Designing an antibody Fv against an EthD domain protein

The target is a bacterial EthD domain-containing protein, and the sequence used here may be just one domain of it. The binding site combines a helical face with a short helix, a strand and nearby loops.

Target sequence: MARALFLVLSNPADGRDDEYNKWYDEVHIRDVCEVPGVVSAQRYQVRPDVPPADVLPADGEAGDGRLPQRHLAVYELDDDPAKVFGEFITRVGDGRLPLSDTLDMSSVVMSVWEPGARWPA

Starting antibody, heavy and light variable domains: VH: EVQLVESGGVVVQPGGSLRLSCAASGFIFILHYMSWVRQAPGKGLEWVSLIYDLMPIRYYADSVKGRFTISRDNSKNSLYLQMSSLRAEDTALYYCASLSFLKSENYTLVMDVWGKGTTVTVSS VL: DIQMTQSPSSLSASVGDRVTITCQASQVIGTDLNWYQQKPGKAPKLLIYDASTLYTGVPSRFSGSGSGTDFTFTISSLQPEDIATYYCQQDYSDVYTFGPGTKVDIK

The two are predicted to dock like this:
Amino acid sequence: MARALFLVLSNPADGRDDEYNKWYDEVHIRDVCEVPGVVSAQRYQVRPDVPPADVLPADGEAGDGRLPQRHLAVYELDDDPAKVFGEFITRVGDGRLPLSDTLDMSSVVMSVWEPGARWPA
Amino acid sequence: EVQLVESGGVVVQPGGSLRLSCAASGFIFILHYMSWVRQAPGKGLEWVSLIYDLMPIRYYADSVKGRFTISRDNSKNSLYLQMSSLRAEDTALYYCASLSFLKSENYTLVMDVWGKGTTVTVSS
Amino acid sequence: DIQMTQSPSSLSASVGDRVTITCQASQVIGTDLNWYQQKPGKAPKLLIYDASTLYTGVPSRFSGSGSGTDFTFTISSLQPEDIATYYCQQDYSDVYTFGPGTKVDIK
């Protein structure tokens, strides 16, 4: 049975990429996994070279369709996503889950996804 | 202490435009959903709009859709309501509200802190 | 939009009386219903959320119950400071709606 996902897109503050990634890798994903119902974390970073810009639509009026965030964290959930998200936000707000000042908070976009069909099974 | 202070309410002519502001303090602003609620003189409460930036959300009541725009500036801890094409029926006291995740059996998102409101009067 | 109704529109009761206000939603909303108190000239205050959970600091004489479409708000023993208008509000939908309010007076 596939799990729901909690996705977090973000960027480091300007010029603080190394500190941001070190904090994220060594501290943050572990702190998030301590929230009840979060069972795993996987980080990803964008490949801006795929697809190559010259195979995208020639007309750039609609932009290139790329997200402004370069980093993605994917968390698997094994409990009700609303419950897990509420606990996560509460811990951020009360300081039990401290955030680094190397995170650009204005870049943060979150979403929750329920599993659908899978192939191959 | 959480505080919300609205401002910018004035008398304005029909068809006019106006921007309301709400200054927030006492909490980490970007983590909170924010809302506008209005109350016409002698009438009940009417929800106007909701905003959240961490899951980008902007919702509007049908009565204001296309005429009002909710926005926020997280660096200034400020919520805004840009109103245009104002009508007499937009005359009301406008409240700013913040939402918190409150525990019951799970977490529920509720308007638990309200400002005192700012009055908008649309008249010729 | 989910339409909310309240009954009665107003009531008058004596200090110490049990007061009951009902709220109905135009569709099933589970327990996604909140109750607010608004005293004259003041901002609304949250009393009850998720149909039956008392907000912190709210006196125990206030209670709520119900689920689905039918909800009840009760003041077990009316006090002079309870003169106010009471509103239900649903947050099941992305578009919130309030009931029309119930004005509560003494006598």

All structures and outcomes here are computed rather than measured, so real binding may differ. Numbering runs sequentially along each chain instead of following an antibody scheme. Antibody residues carry H: (heavy) or L: (light), and target residues have no prefix. Each variant is built from and compared with the parent sequence, the best design so far.

What happens when H:M55T and H:N106Y are made together? Predicted binding is greatly reduced. In the parent sequence, H:Met55 in CDR-H2 rests against Phe85 and Met110, while H:Asn106 in CDR-H3 only grazes Lys83. The variant cannot be placed reliably on the target. Short, polar threonine may fill the hydrophobic space poorly, though the tyrosine could also be responsible.

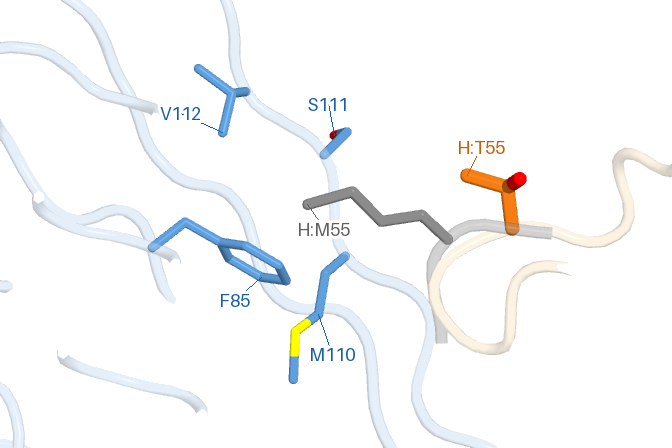
H:M55T overlaid on the parent pose near Phe85 and Met110, with the old side chain gray, the new one orange and target residues blue. Here and below, any dashes link polar atoms that lie close in one sampled model; the text counts only contacts that most of the models share.

How does the CDR-H3 pair H:N106T and H:Y107V fare? Predicted binding is essentially unchanged, and the parent sequence stays. H:Tyr107 lies against Gly86, Glu87 and Thr90 and hydrogen bonds to Glu87, whereas valine meets Lys83 instead. H:Thr106 makes no lasting contact. Giving up a hydrogen bond at little cost suggests that this part of the loop has some latitude.

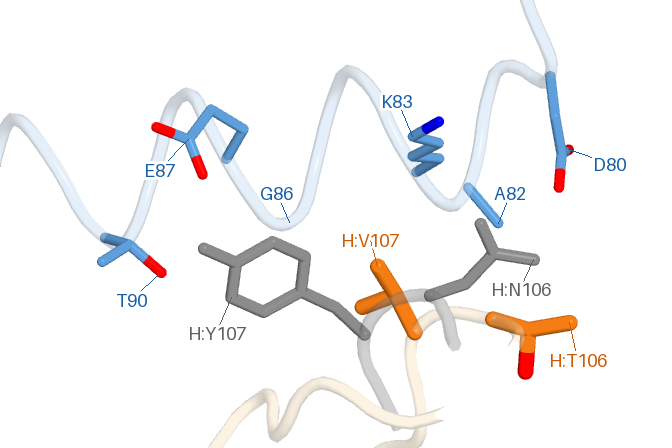
H:Y107V and H:N106T beside Lys83, Gly86, Glu87 and Thr90.

What is the effect of H:I28S with H:M55Y? The pair sharply reduces predicted binding, leaving the complex uncertain. H:Ile28 in CDR-H1 merely brushes Val92 and Gly93, so the likelier cause is a rigid ring replacing flexible methionine against Phe85 and Met110. The two effects cannot be separated.

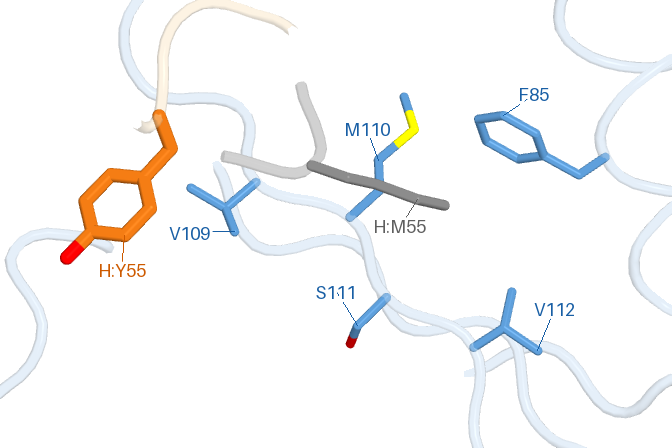
H:M55Y overlaid on the parent pose near Phe85, Met110 and Val112.

What follows from combining H:I28R and H:Y52F? Predicted binding is improved, and this variant becomes the parent sequence. H:Arg28 lightly touches Val92 and Leu99, where isoleucine brushed Val92 and Gly93. In CDR-H2, H:Phe52 keeps the tyrosine's contact with Phe85. Losing the hydroxyl may suit that nonpolar neighbor, but the contacts change too little to explain the gain or credit either substitution.

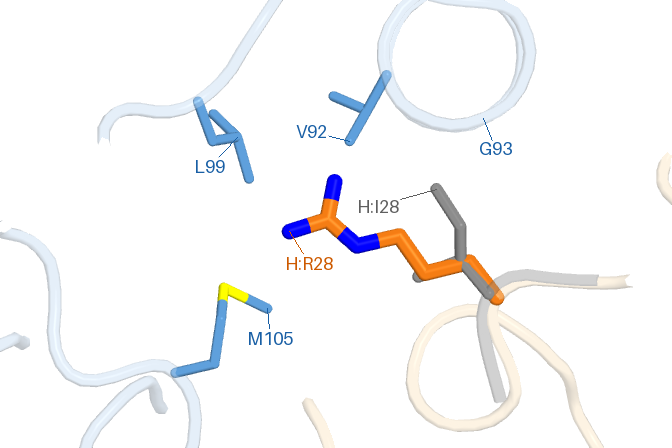
H:I28R near Val92, Gly93 and Leu99.

How does the design respond to H:L54M and H:N106R? Predicted binding is much reduced. H:Leu54 in CDR-H2 sits against Val108 and forms a backbone-to-backbone hydrogen bond with Met110. Methionine keeps both and adds packing with Met105 and Met110, while H:Phe52 also reaches Met110. H:Arg106 loses the asparagine's contact with Lys83, perhaps through charge repulsion. The contacts alone do not account for so large a drop.

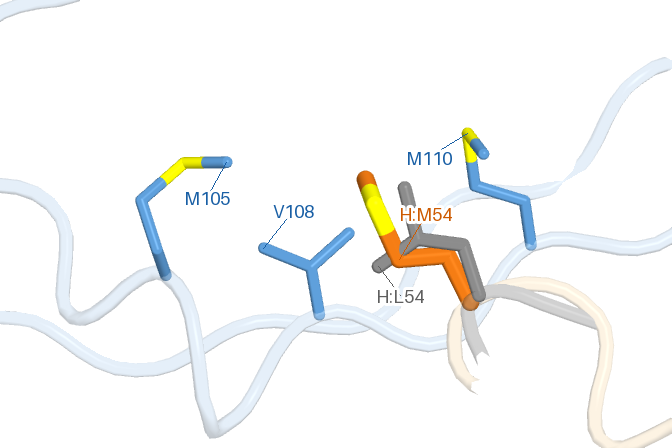
H:L54M beside Met105, Val108 and Met110.

What about H:L54P and H:N106D at the same positions? Again predicted binding is strongly reduced, this time without a dependable model of the complex. Proline restricts the backbone and lacks an amide hydrogen, so it could disrupt the pairing with Met110. Aspartate might complement Lys83, but no benefit is discernible in this combination.

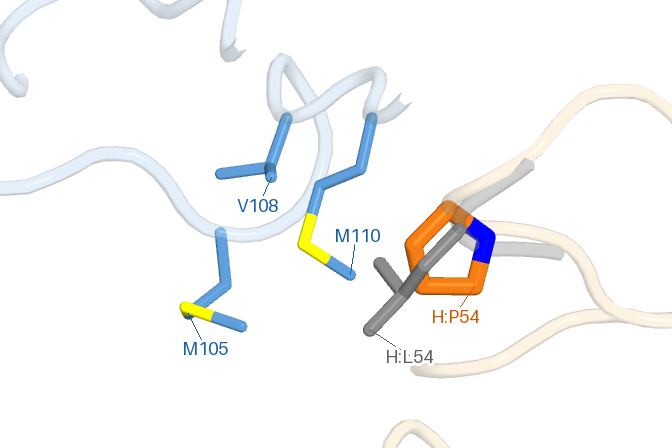
H:L54P beside Val108 and Met110.

Where do H:L54Y and H:Y107Q take the design? They leave predicted binding greatly reduced and the binding position unresolved. Tyrosine may be too bulky for leucine's place beside Val108, and glutamine removes the ring lying along Gly86, Glu87 and Thr90. Since an earlier variant tolerates losing that ring, position 54 is the stronger suspect.

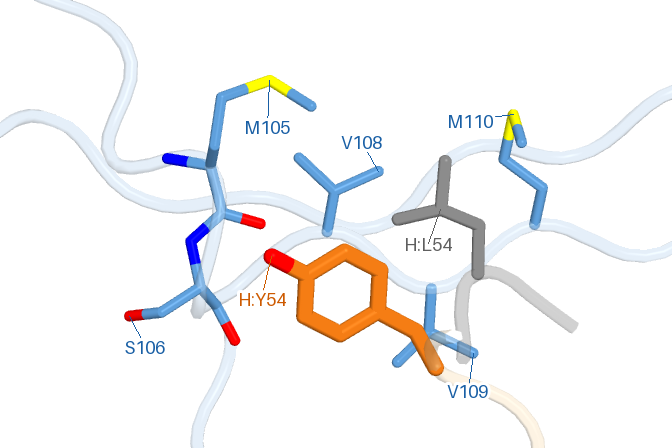
H:L54Y overlaid on the parent pose near Met105, Val108 and Met110.

What results from H:L31W together with H:F101T? There is a large reduction in predicted binding, and no trustworthy pose emerges. H:Leu31 in CDR-H1 normally meets Val92, and H:Phe101 in CDR-H3 covers Phe85, Gly86 and Ile89. Enlarging one side chain while shrinking the other may spoil the fit along the helix.

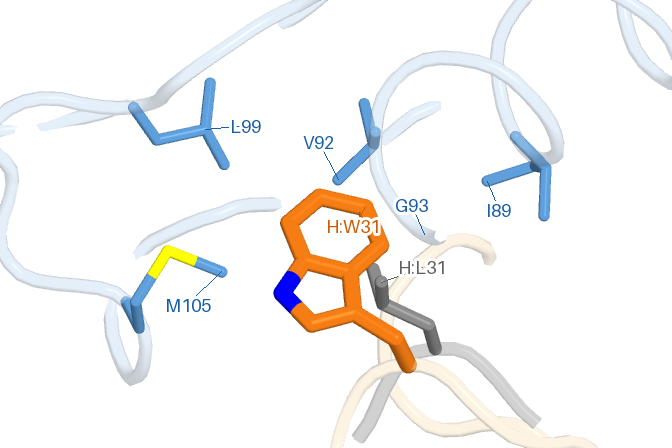
H:L31W near Ile89, Val92 and Gly93.

What does H:F101T do alone? Predicted binding is reduced, though less severely. Threonine still touches Gly86 and Ile89 but loses Phe85, which suggests that the ring's reach to this aromatic neighbor matters. The milder outcome also implies that H:L31W adds to the preceding loss.

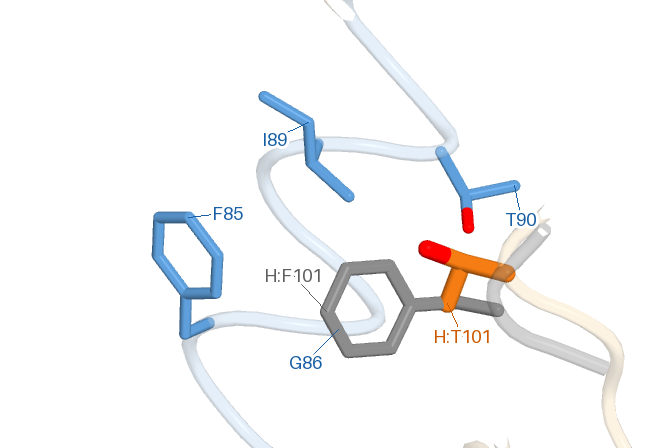
H:F101T beside Phe85, Gly86 and Ile89.

How do H:L31F and H:L54T perform together? With these substitutions, predicted binding is markedly reduced and the antibody has no well-defined placement. Both leucines lie against valines, Val92 and Val108 respectively. Phenylalanine may crowd the first and threonine may cover the second poorly, but neither effect is isolated.

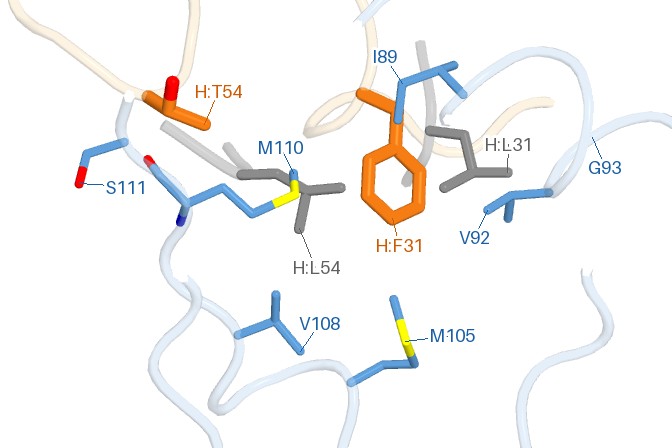
H:L31F and H:L54T near Val92, Val108 and Met110.

What is the outcome of H:L31E by itself? This single substitution greatly reduces predicted binding, and the pose becomes unreliable. Glutamate brings a charge to where leucine meets Val92. A nonpolar neighbor cannot compensate a carboxylate for the water it sheds, which probably contributes to the loss.

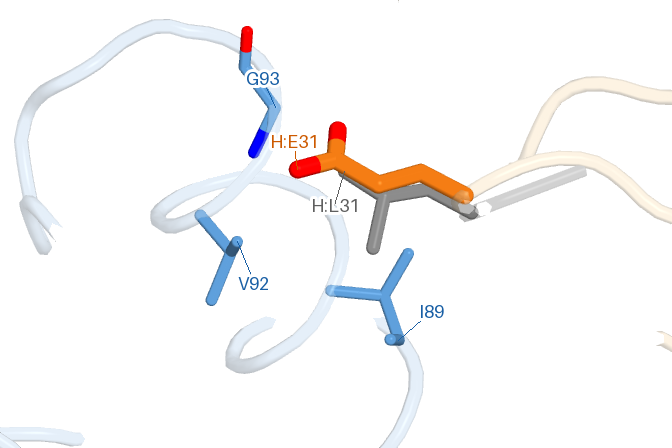
H:L31E overlaid on the parent pose near Ile89 and Val92.

How does H:F52I compare with the parent sequence? Predicted binding is heavily reduced, with no convincing arrangement of the complex. Isoleucine is hydrophobic, but it is branched and shorter than the ring it replaces. Tyrosine and phenylalanine both contact Phe85 from here, so a flat aromatic shape appears to matter.

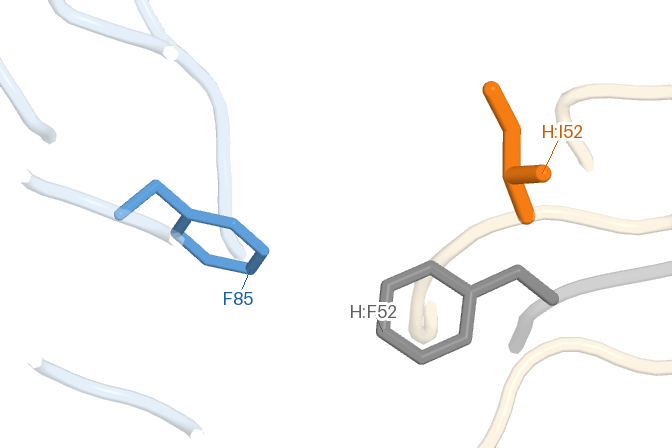
H:F52I beside Phe85.

What comes of pairing H:M55W with H:F101L? Predicted binding is greatly reduced, and the model cannot settle the antibody on its target. Both original side chains touch Phe85. Tryptophan adds bulk on one side while leucine removes a ring on the other, so either may upset the fit around that residue.

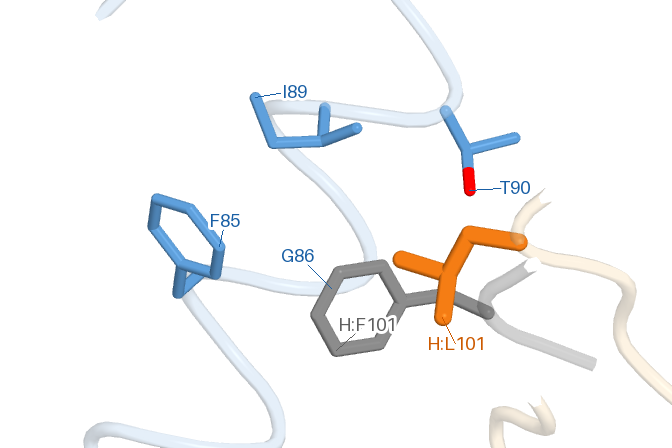
H:F101L near Phe85, Gly86 and Ile89.

What does H:M55R change? On its own, it causes a steep reduction in predicted binding and leaves the pose in doubt. Arginine is long and flexible like methionine, but its charged tip probably suits Phe85 and Met110 poorly. Together with the earlier variants, this points to a need for a slim, nonpolar side chain.

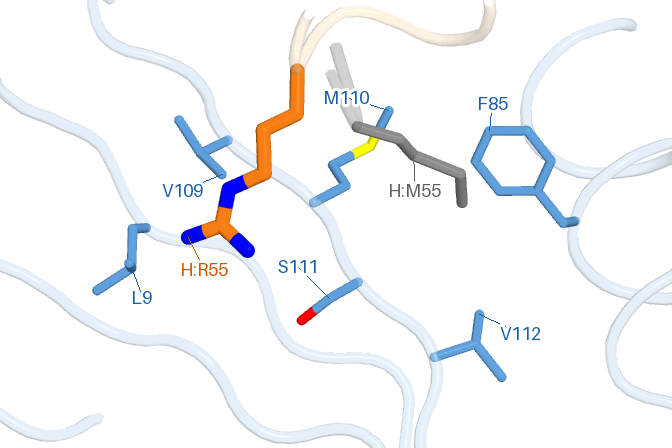
H:M55R overlaid on the parent pose near Phe85 and Met110.

And what does H:P56R do, one position along CDR-H2? It improves predicted binding and is carried forward into the parent sequence. Proline only skims Val109, whereas arginine lies against it and hydrogen bonds to the backbone of Ser106 and Val108. Arginine is a good donor to backbone carbonyls, and these added interactions plausibly explain the gain.

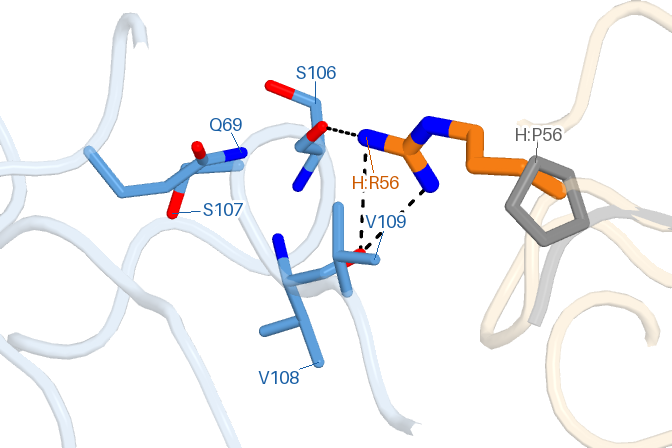
H:P56R beside Ser106, Val108 and Val109.

What happens with H:L31I and H:F52Y? Predicted binding is reduced. H:Ile31 contacts Ile89 in place of Val92, so even an isomer of leucine sits differently on the helix. H:Tyr52 restores the starting residue and still meets Phe85. Either the shifted packing or the returning hydroxyl could be responsible.

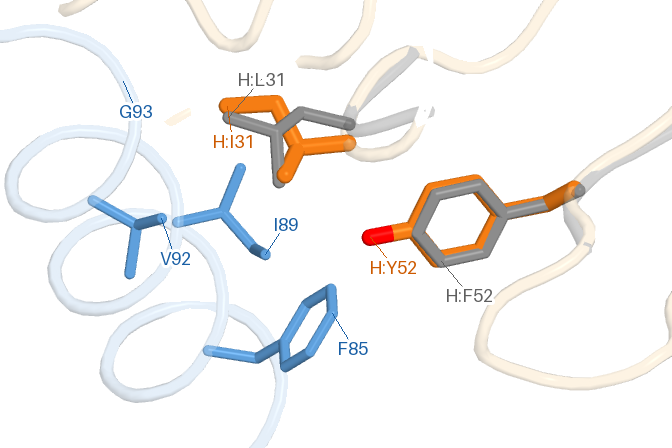
H:L31I and H:F52Y near Phe85, Ile89 and Val92.

How do H:M55W and H:Y107K fare as a pair? Predicted binding ends up far reduced. Tryptophan keeps Phe85 and Met110 and extends to Ser111 and Val112. Lysine trades the tyrosine's contacts with Lys83, Gly86 and Glu87 for a salt bridge to Asp80 and contact with Ala82, while H:Asn106 takes over hydrogen bonding to Glu87. These contacts do not explain the loss, although every variant lacking H:Met55 does badly.

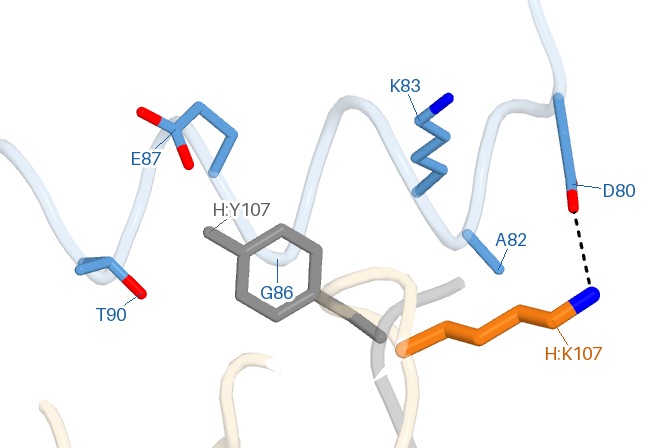
H:Y107K near Asp80, Ala82, Lys83 and Glu87.

The best design overall carries H:I28R, H:Y52F and H:P56R. Its predicted binding is greatly improved over the start, and its interface is modelled with confidence. In this model, H:Arg28 also hydrogen bonds to the backbone of Val92.

Final sequence: VH: EVQLVESGGVVVQPGGSLRLSCAASGFRFILHYMSWVRQAPGKGLEWVSLIFDLMRIRYYADSVKGRFTISRDNSKNSLYLQMSSLRAEDTALYYCASLSFLKSENYTLVMDVWGKGTTVTVSS VL: DIQMTQSPSSLSASVGDRVTITCQASQVIGTDLNWYQQKPGKAPKLLIYDASTLYTGVPSRFSGSGSGTDFTFTISSLQPEDIATYYCQQDYSDVYTFGPGTKVDIK

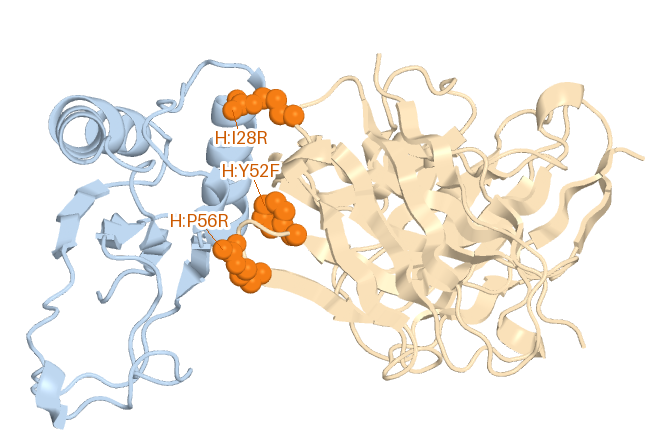
The whole final complex, with the target pale blue, the antibody pale orange and side chains that differ from the start as orange spheres.

For this target, the predictions favor a closely fitted hydrophobic core supplied by the heavy chain. Phe85 is central, met by aromatic rings at H:Phe52 and H:Phe101 and by flexible H:Met55, which also reaches Met110. Medium aliphatic side chains surround it: H:Ile30 at Met105, H:Leu31 at Val92, and H:Leu54 at Val108, with its backbone bonded to Met110. Arginines that reach the target's backbone are favored around this core, clearly at heavy position 56 and less certainly at 28. Heavy positions 106 and 107 allow some change, though nothing tried there helps.

The predictions argue against charge at heavy positions 31 and 55 and against losing the ring at 52 or 101. Bulkier residues at 31, 54 and 55 also look unfavorable, although they appear only in paired substitutions. Extra contacts alone are a poor guide, since variants can gain them while predicted binding falls.